Fitting a minibinder to an iguanian lectin domain

A methionine on one strand of this target, a C-type lectin domain-containing protein from Iguania, lies against the first helix of our starting design, an 80-residue minibinder.

Target sequence: MEKLVYFGVCLLGCLAFCPTAEGARNRSLALPRSRCPPGAFYFQKMCYEYLKESASWQDAEVSCQYWRKGNLASILNEVEGAVISSYAKSVSSEKTAWIGLNAITLPEKLFWMWSDGSEYIPGSQLWDKRTPDTMISDNKCITLINLQKPNEKSRWKQTCCSDKRNYICKYKAAF

Starting binder: SAEEYLIRIAYFLIRYGNPEQAKEVKKAYKDYEKNNGSSSPSISKFLKKLEKLIDEVEKSNPDSPGAAKKAREFAEKVKQ

Predicted complex (target, then binder):
């Protein structure tokens, strides 16, 4: 569905720009080759794409894997977090979005992992207040919050994994 | 290390498994920890339990075959 919309929008844009004869040189009619699909942004060899399709954390992760050959976005340092925050605020239609951080509960322990396999490093400044609540419980999933608040930093907040939310995929760029 | 791969298998099984399967993974991890350790027999025993669950979780998740494939890739790395 969205892919047809992308194509249709491009065709409408061509009518606004192109005298037909000059279209032989019509770089303004041709979509420039880009490192990421329309609606996604490029950063350090990766594409980040906000999907306006509410899903549970698990279904969102599967969607990123199936449709993008990627994962829910990992955020591995503060610069990456700032870039993702700026992008998400510019395109989001909701206050929150899933990212790829969650925990599994093993006996007497929580193990935080990024769904793309990247190592979780404790102590990130991006957590909203604290690490998640003090009670050991199953399946803690993390959202990026404050997406509708332009003057507040987007941070990580634990919430229920079954909640349906829009989400951010991260995958390798074309070049 | 082998333990890192075992934990990653456990992660995927808990994420894609039903609550009963997740309990089996947690019990297997607890048993593995009681052996204190990264001995080859303890690793092999834990892996064997995890591999059985990979098959079950795959059958329960026909729309997500990549999860079982990834878990099996980690299992092969444990064996190396």
């Amino acid at each position: 569905m969205e892919k047809l919309v992308y194509f249709g929008v491009c065709l409408l844009g061509c009518l606004a720009f192109c005298p037909t004869a000059e279209g032989a040189r019509n770089r303004s009619l041709a979509l420039p080759r880009s490192r990421c699909p329309p609606g996604a942004f490029y950063f350090q060899k990766m594409c980040y794409e906000y999907l306006k399709e509410s899903a549970s954390w698990q279904d969102a992760e599967v969607s990123c894997q199936y449709w993008r050959k990627g994962n829910l976005a990992s955020i591995l340092n503060e610069v990456e977090g700032a870039v993702i925050s700026s992008y998400a605020k510019s395109v989001s239609s909701e206050k929150t979005a899933w990212i790829g951080l969650n925990a599994i509960t093993l006996p007497e322990k929580l193990f935080w992992m990024w769904s793309d396999g990247s190592e979780y490093i404790p102590g990130s400044q991006l957590w909203d207040k604290r690490t998640p609540d003090t009670m050991i419980s199953d399946n803690k999933c993390i959202t990026l919050i404050n997406l509708q608040k332009p003057n507040e930093k987007s941070r990580w907040k634990q919430t229920c994994c079954s909640d349906k939310r829009n989400y951010i995929c991260k995958y390798k760029a074309a070049f | 290390s082998a333990e890192e791969y075992l934990i990653r298998i456990a992660y995927f099984l808990i994420r894609y498994g039903n609550p009963e399967q997740a309990k089996e993974v947690k019990k297997a991890y607890k048993d593995y920890e009681k052996n204190n350790g990264s001995s080859s027999p303890s690793i092999s025993k834990f892996l064997k339990k995890l591999e059985k669950l990979i098959d079950e979780v795959e059958k329960s998740n026909p729309d997500s075959p990549g999860a079982a494939k990834k878990a099996r890739e980690f299992a092969e790395k444990v064996k190396q």

That methionine is the target's M113, and the binder's R8 and Y11 both rest on it. Along the same helix, I14 meets target I104 and R15 meets target W57, while helix 2 reaches target L106, P107 and K109. All structures and outcomes here are computed, not measured, with each effect coming from a comparison of predicted interfaces. Each candidate is built on the best design so far, the baseline.

1. The E20D/A22K variant may well bind the target more tightly than the starting design. Both positions lie in helix 2, and neither has a steady target contact before or after, so the interface does not explain the gain. Both replacements enter the baseline.

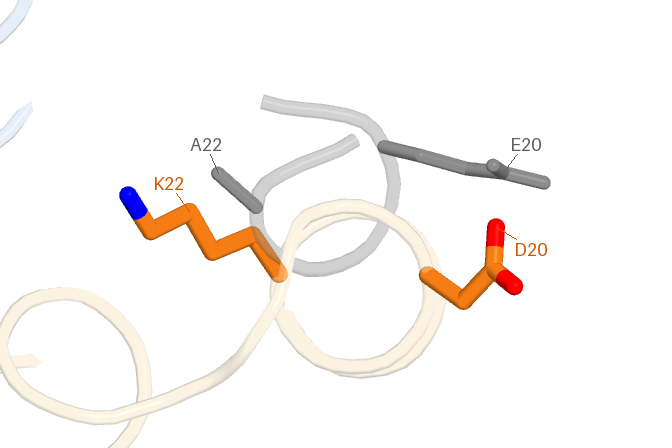
E20D and A22K, with no target residue near enough to draw; close-ups show old side chains in gray, new ones in orange and target residues in blue. Here and below, any dashes link polar atoms that lie close in one sampled model; the text counts only contacts that most of the models share.

2. In the R15L/K27Q/G66S variant, predicted recognition of the target is greatly improved. L15 keeps the arginine's contact with target W57, adds packing on Q58 and hydrogen-bonds to it through the backbone. A compact hydrophobic side chain plausibly suits the tryptophan's ring. In helix 4, S66 supplies a hydroxyl that glycine lacks and hydrogen-bonds to target Q65, while Q27 stays off the interface. The credit cannot be divided, and all three carry forward.

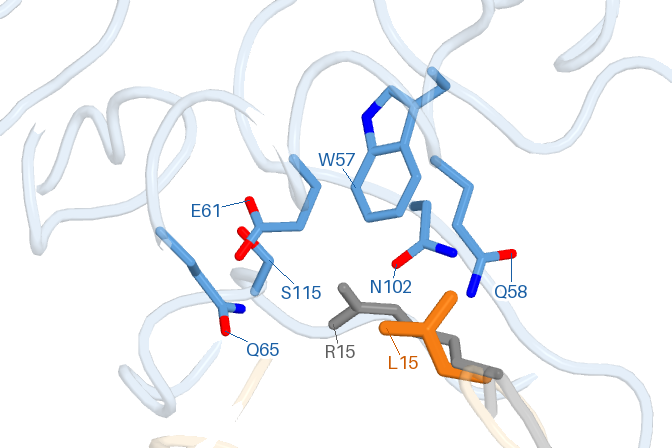
R15L beside target W57, Q58, E61 and Q65.

3. Following R8T and F12N, the binder is expected to bind more weakly. In the baseline, R8 lies across target F111 and M113 and forms a salt bridge with E119; the short, neutral threonine keeps only M113. F12 covers target M113, S115 and G117, whereas asparagine makes no steady contact. Either loss could matter, and the baseline stands.

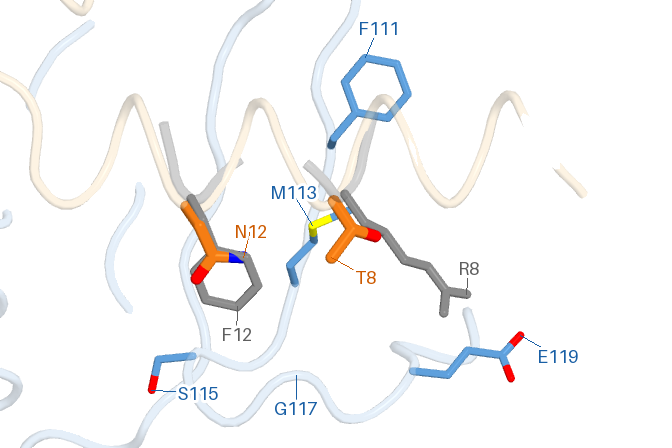
R8T and F12N near target F111, M113 and E119.

4. With Y32L and S44A, computed affinity drops sharply. Neither position, in helices 2 and 3 respectively, has a steady target contact in either design. Yet the pose shifts, parting binder Y11 from target F111 and binder D63 from target Y66. The replacements may disturb the binder's own helix packing, though that is a guess. Neither is kept.

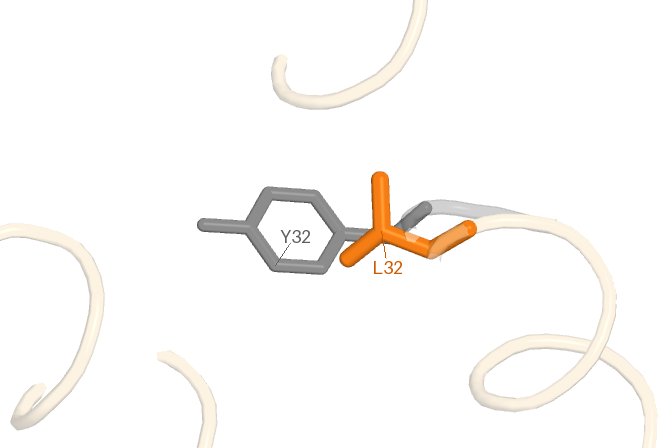
Y32L, with no target residue close enough to draw.

5. The E4A/I14V/S39N variant may well bind about as tightly as the baseline. Valine, one carbon smaller than isoleucine, still packs on target I104, and positions 4 and 39 make no steady contact. Binder Y11 loses target F111 while binder Y29 gains it. With no net benefit, the baseline stays.

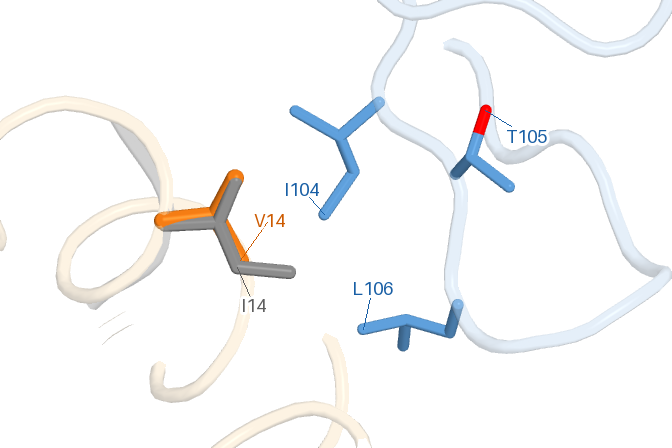
I14V alongside target I104, T105 and L106.

6. In the L15F/P65A variant, modelled recognition is far poorer. Phenylalanine retains the leucine's contacts and also reaches target E61, while A65 gives up the proline's faint touch on target Q65. Elsewhere, binder R8 loses its salt bridge and binder F12 leaves target M113. The bulkier ring may nudge helix 1 out of place, but losing a rigid proline could also contribute. Both are dropped.

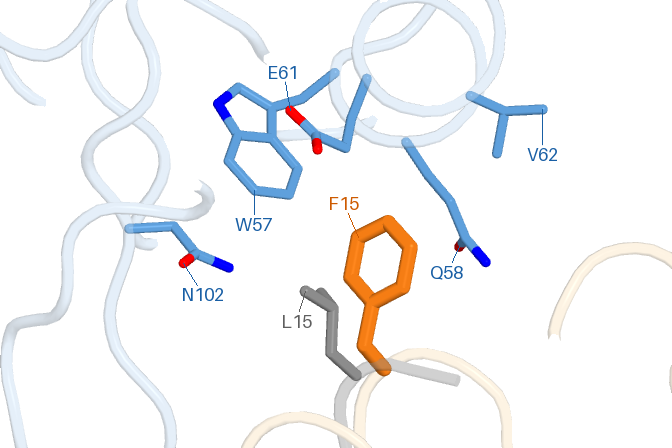
L15F against target W57, Q58 and E61.

7. Following R8H, Y16A and Y29V, the binder is predicted to bind far more weakly. The model finds no reliable placement for it, so there are no new contacts to read. The replacements remove the arginine that pairs with target E119, the tyrosine that hydrogen-bonds to target Q65 and the tyrosine that covers target L106 and P107. None can be singled out, and none is kept.

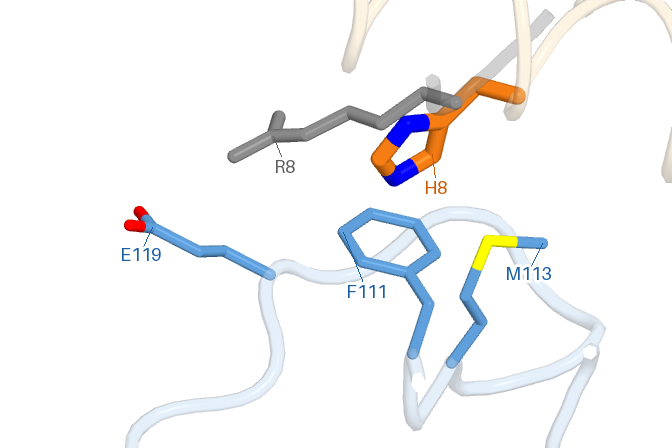
R8H with target F111, M113 and E119.

8. As a result of Y29M and P65N, predicted affinity decreases. Methionine still rests on target L106 and P107, though a flexible chain may fit them less snugly than a flat ring. N65 makes no steady contact, and its neighbor S66 loses the hydrogen bond to target Q65, so the proline may help position that part of helix 4. The baseline is unchanged.

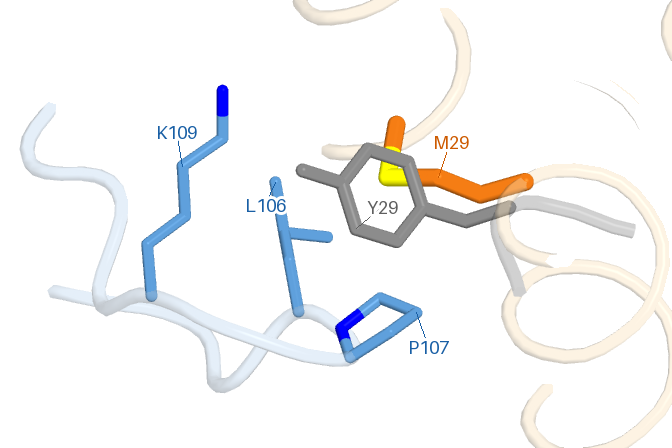
Y29M facing target L106, P107 and K109.

9. The R8N/D63E variant may well bind much less tightly than the baseline. Asparagine keeps none of the arginine's contacts with target F111, M113 and E119, and glutamate at loop position 63 loses the aspartate's packing on target Y66. As with threonine and histidine, position 8 probably lacks the reach and full positive charge it needs, although it never changes alone. Both replacements are discarded.

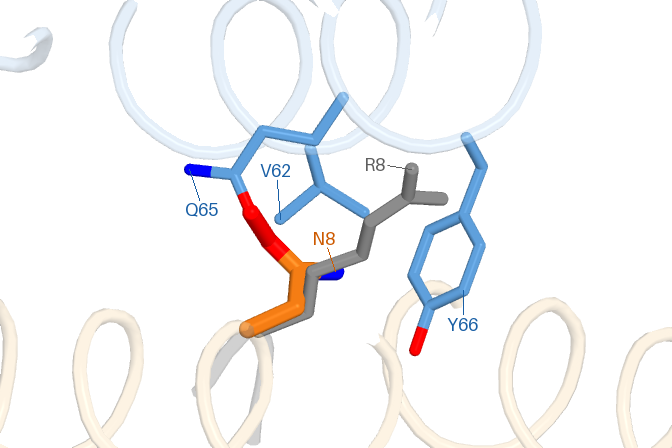
R8N, with the old binder laid onto the new pose and target V62, Q65 and Y66 drawn.

10. In the I7L/S66T variant, predicted recognition is improved over the baseline. L7 keeps target K109 and F111 but releases L106, and binder Y29 now also packs on K109. Leucine branches farther from the backbone and generally suits helices better than isoleucine, which may help it settle here. T66 meets target Q65 by packing instead of a hydrogen bond. This pair joins the baseline.

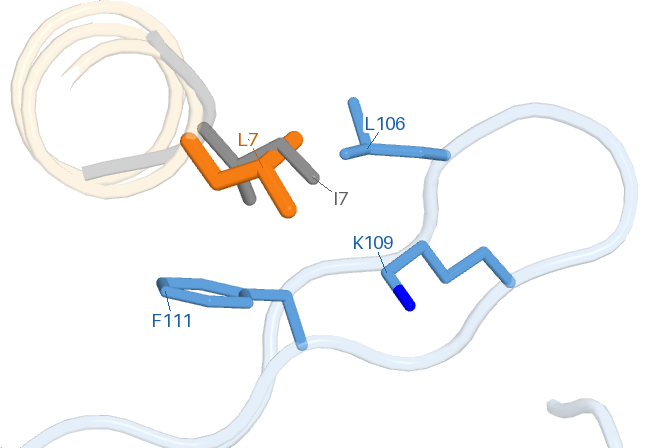
I7L next to target L106, K109 and F111.

11. Following L7I and P65V, the binder is expected to bind more weakly. The restored isoleucine lies on target F111 and M113 instead of K109 and F111. Binder Y29 also loses K109, Y11 loses F111 and F12 loses M113. Position 65 has no steady contact either way, so the visible change centers on position 7, though the proline may still matter. The baseline holds.

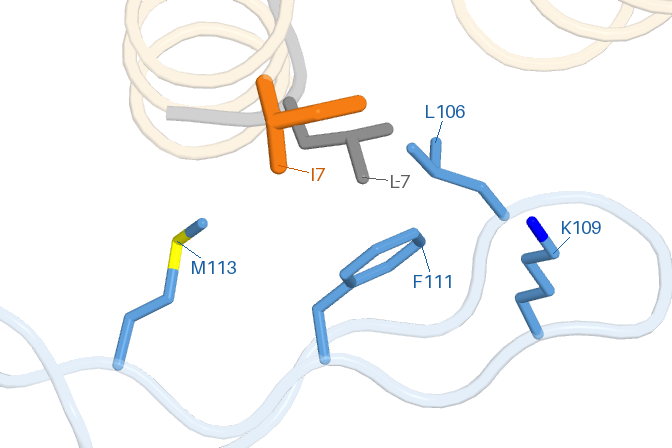
L7I among target L106, K109, F111 and M113.

12. With K26D and T66S, computed affinity stays about level. Aspartate packs on target P107 just as lysine does, suggesting that this contact cares little about charge. Serine only grazes target Q65, and binder K70 loses its hydrogen bond to the backbone of target D116, while binder K30 picks up P107. Neither replacement is adopted.

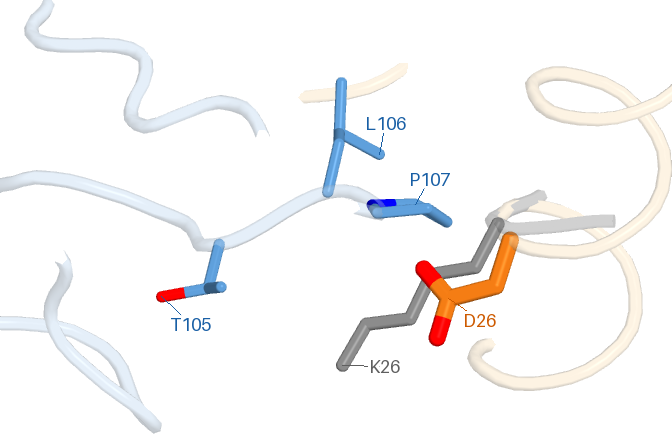
K26D near target T105, L106 and P107.

13. The L7I/K26D variant may well bind far less tightly than the baseline. D26 still touches target P107, but I7 again trades K109 for M113, and binder Y11, F12 and Y29 lose the same contacts as in candidate 11. Since K26D is tolerated in candidate 12, isoleucine is the likelier culprit, although the contacts do not explain the steeper fall. Both are set aside.

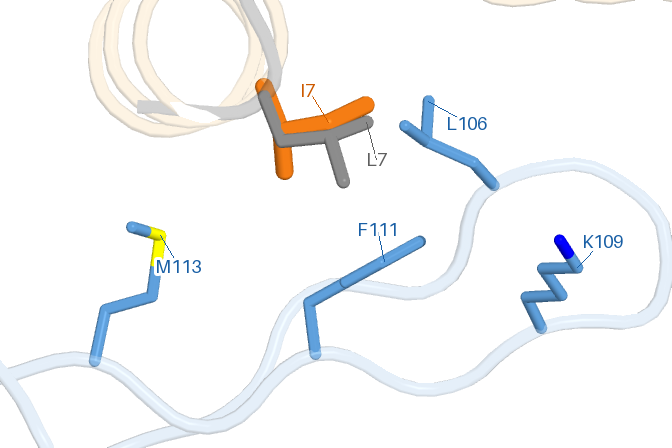
L7I, from the K26D pairing, with target L106, K109, F111 and M113.

14. In the L7I/D63N variant, modelled recognition is poorer. N63 packs on target V62 as the aspartate does, while I7 holds only target F111. Binder Y29 once more loses K109, and binder F74 leaves target G117. Falling behind with three different partners makes isoleucine look the poorer fit, and L7 stays, along with D63.

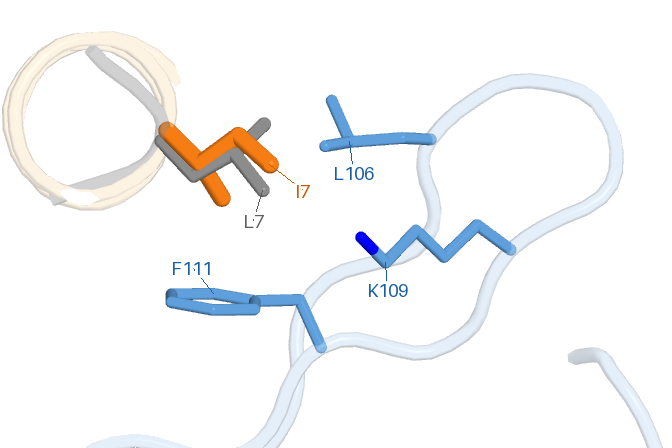
L7I, from the D63N pairing, with target L106, K109 and F111.

15. Following Y11M and K26E, the binder is predicted to bind far more weakly. Y11 hydrogen-bonds to target N102 and the backbone of M113, and packs across N102, I104, F111, M113 and S115. Methionine, with no ring or hydroxyl, keeps only the packing on I104, M113 and S115, and binder R8 loses its salt bridge too. E26 still meets target P107, so the tyrosine is probably the costlier loss. Neither replacement is kept.

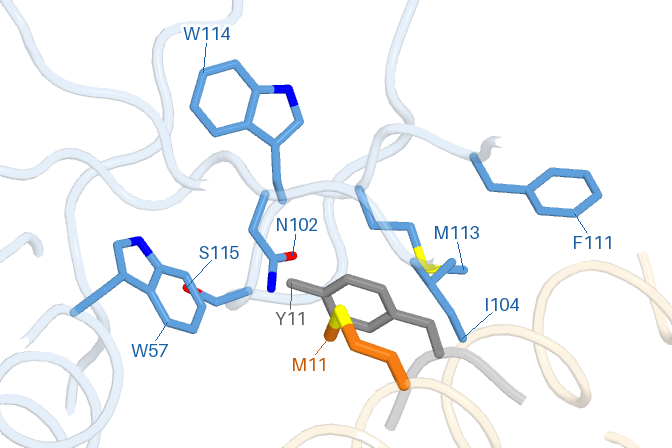
Y11M amid target N102, I104, F111, M113 and S115.

The best design overall is candidate 10, carrying I7L, R15L, E20D, A22K, K27Q and G66T. It is predicted to bind far better than the start, with a confidently modelled interface.

Final binder: SAEEYLLRIAYFLILYGNPDQKKEVKQAYKDYEKNNGSSSPSISKFLKKLEKLIDEVEKSNPDSPTAAKKAREFAEKVKQ

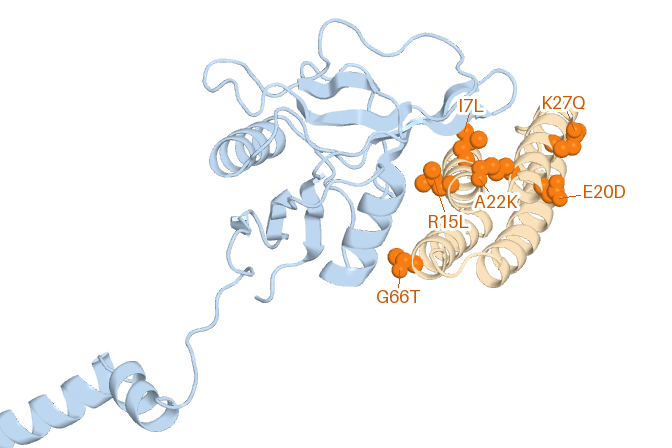
The final complex, with the target pale blue, the binder pale orange and side chains that differ from the start as orange spheres.

The predictions favor a binder whose first helix carries the interface. Position 11 wants tyrosine, to cover the target's I104, F111 and M113 and hydrogen-bond to N102. Position 8 wants a long, positive arginine that reaches target E119, with F12 beside it on M113. Leucine is preferred at 7, against target K109 and F111, and at 15, against W57. Around this core, Y29 covers target L106 and P107, while Y16 and a small hydroxyl-bearing residue at 66 meet target Q65. Position 14 appears to accept valine, and 26 either charge.

The models disfavor designs with shorter side chains at 8, isoleucine at 7, methionine at 11, phenylalanine at 15 or a replacement for the binder's P65, though each was tried only alongside other changes. Positions away from the target deserve care as well, since they can move predicted binding in either direction.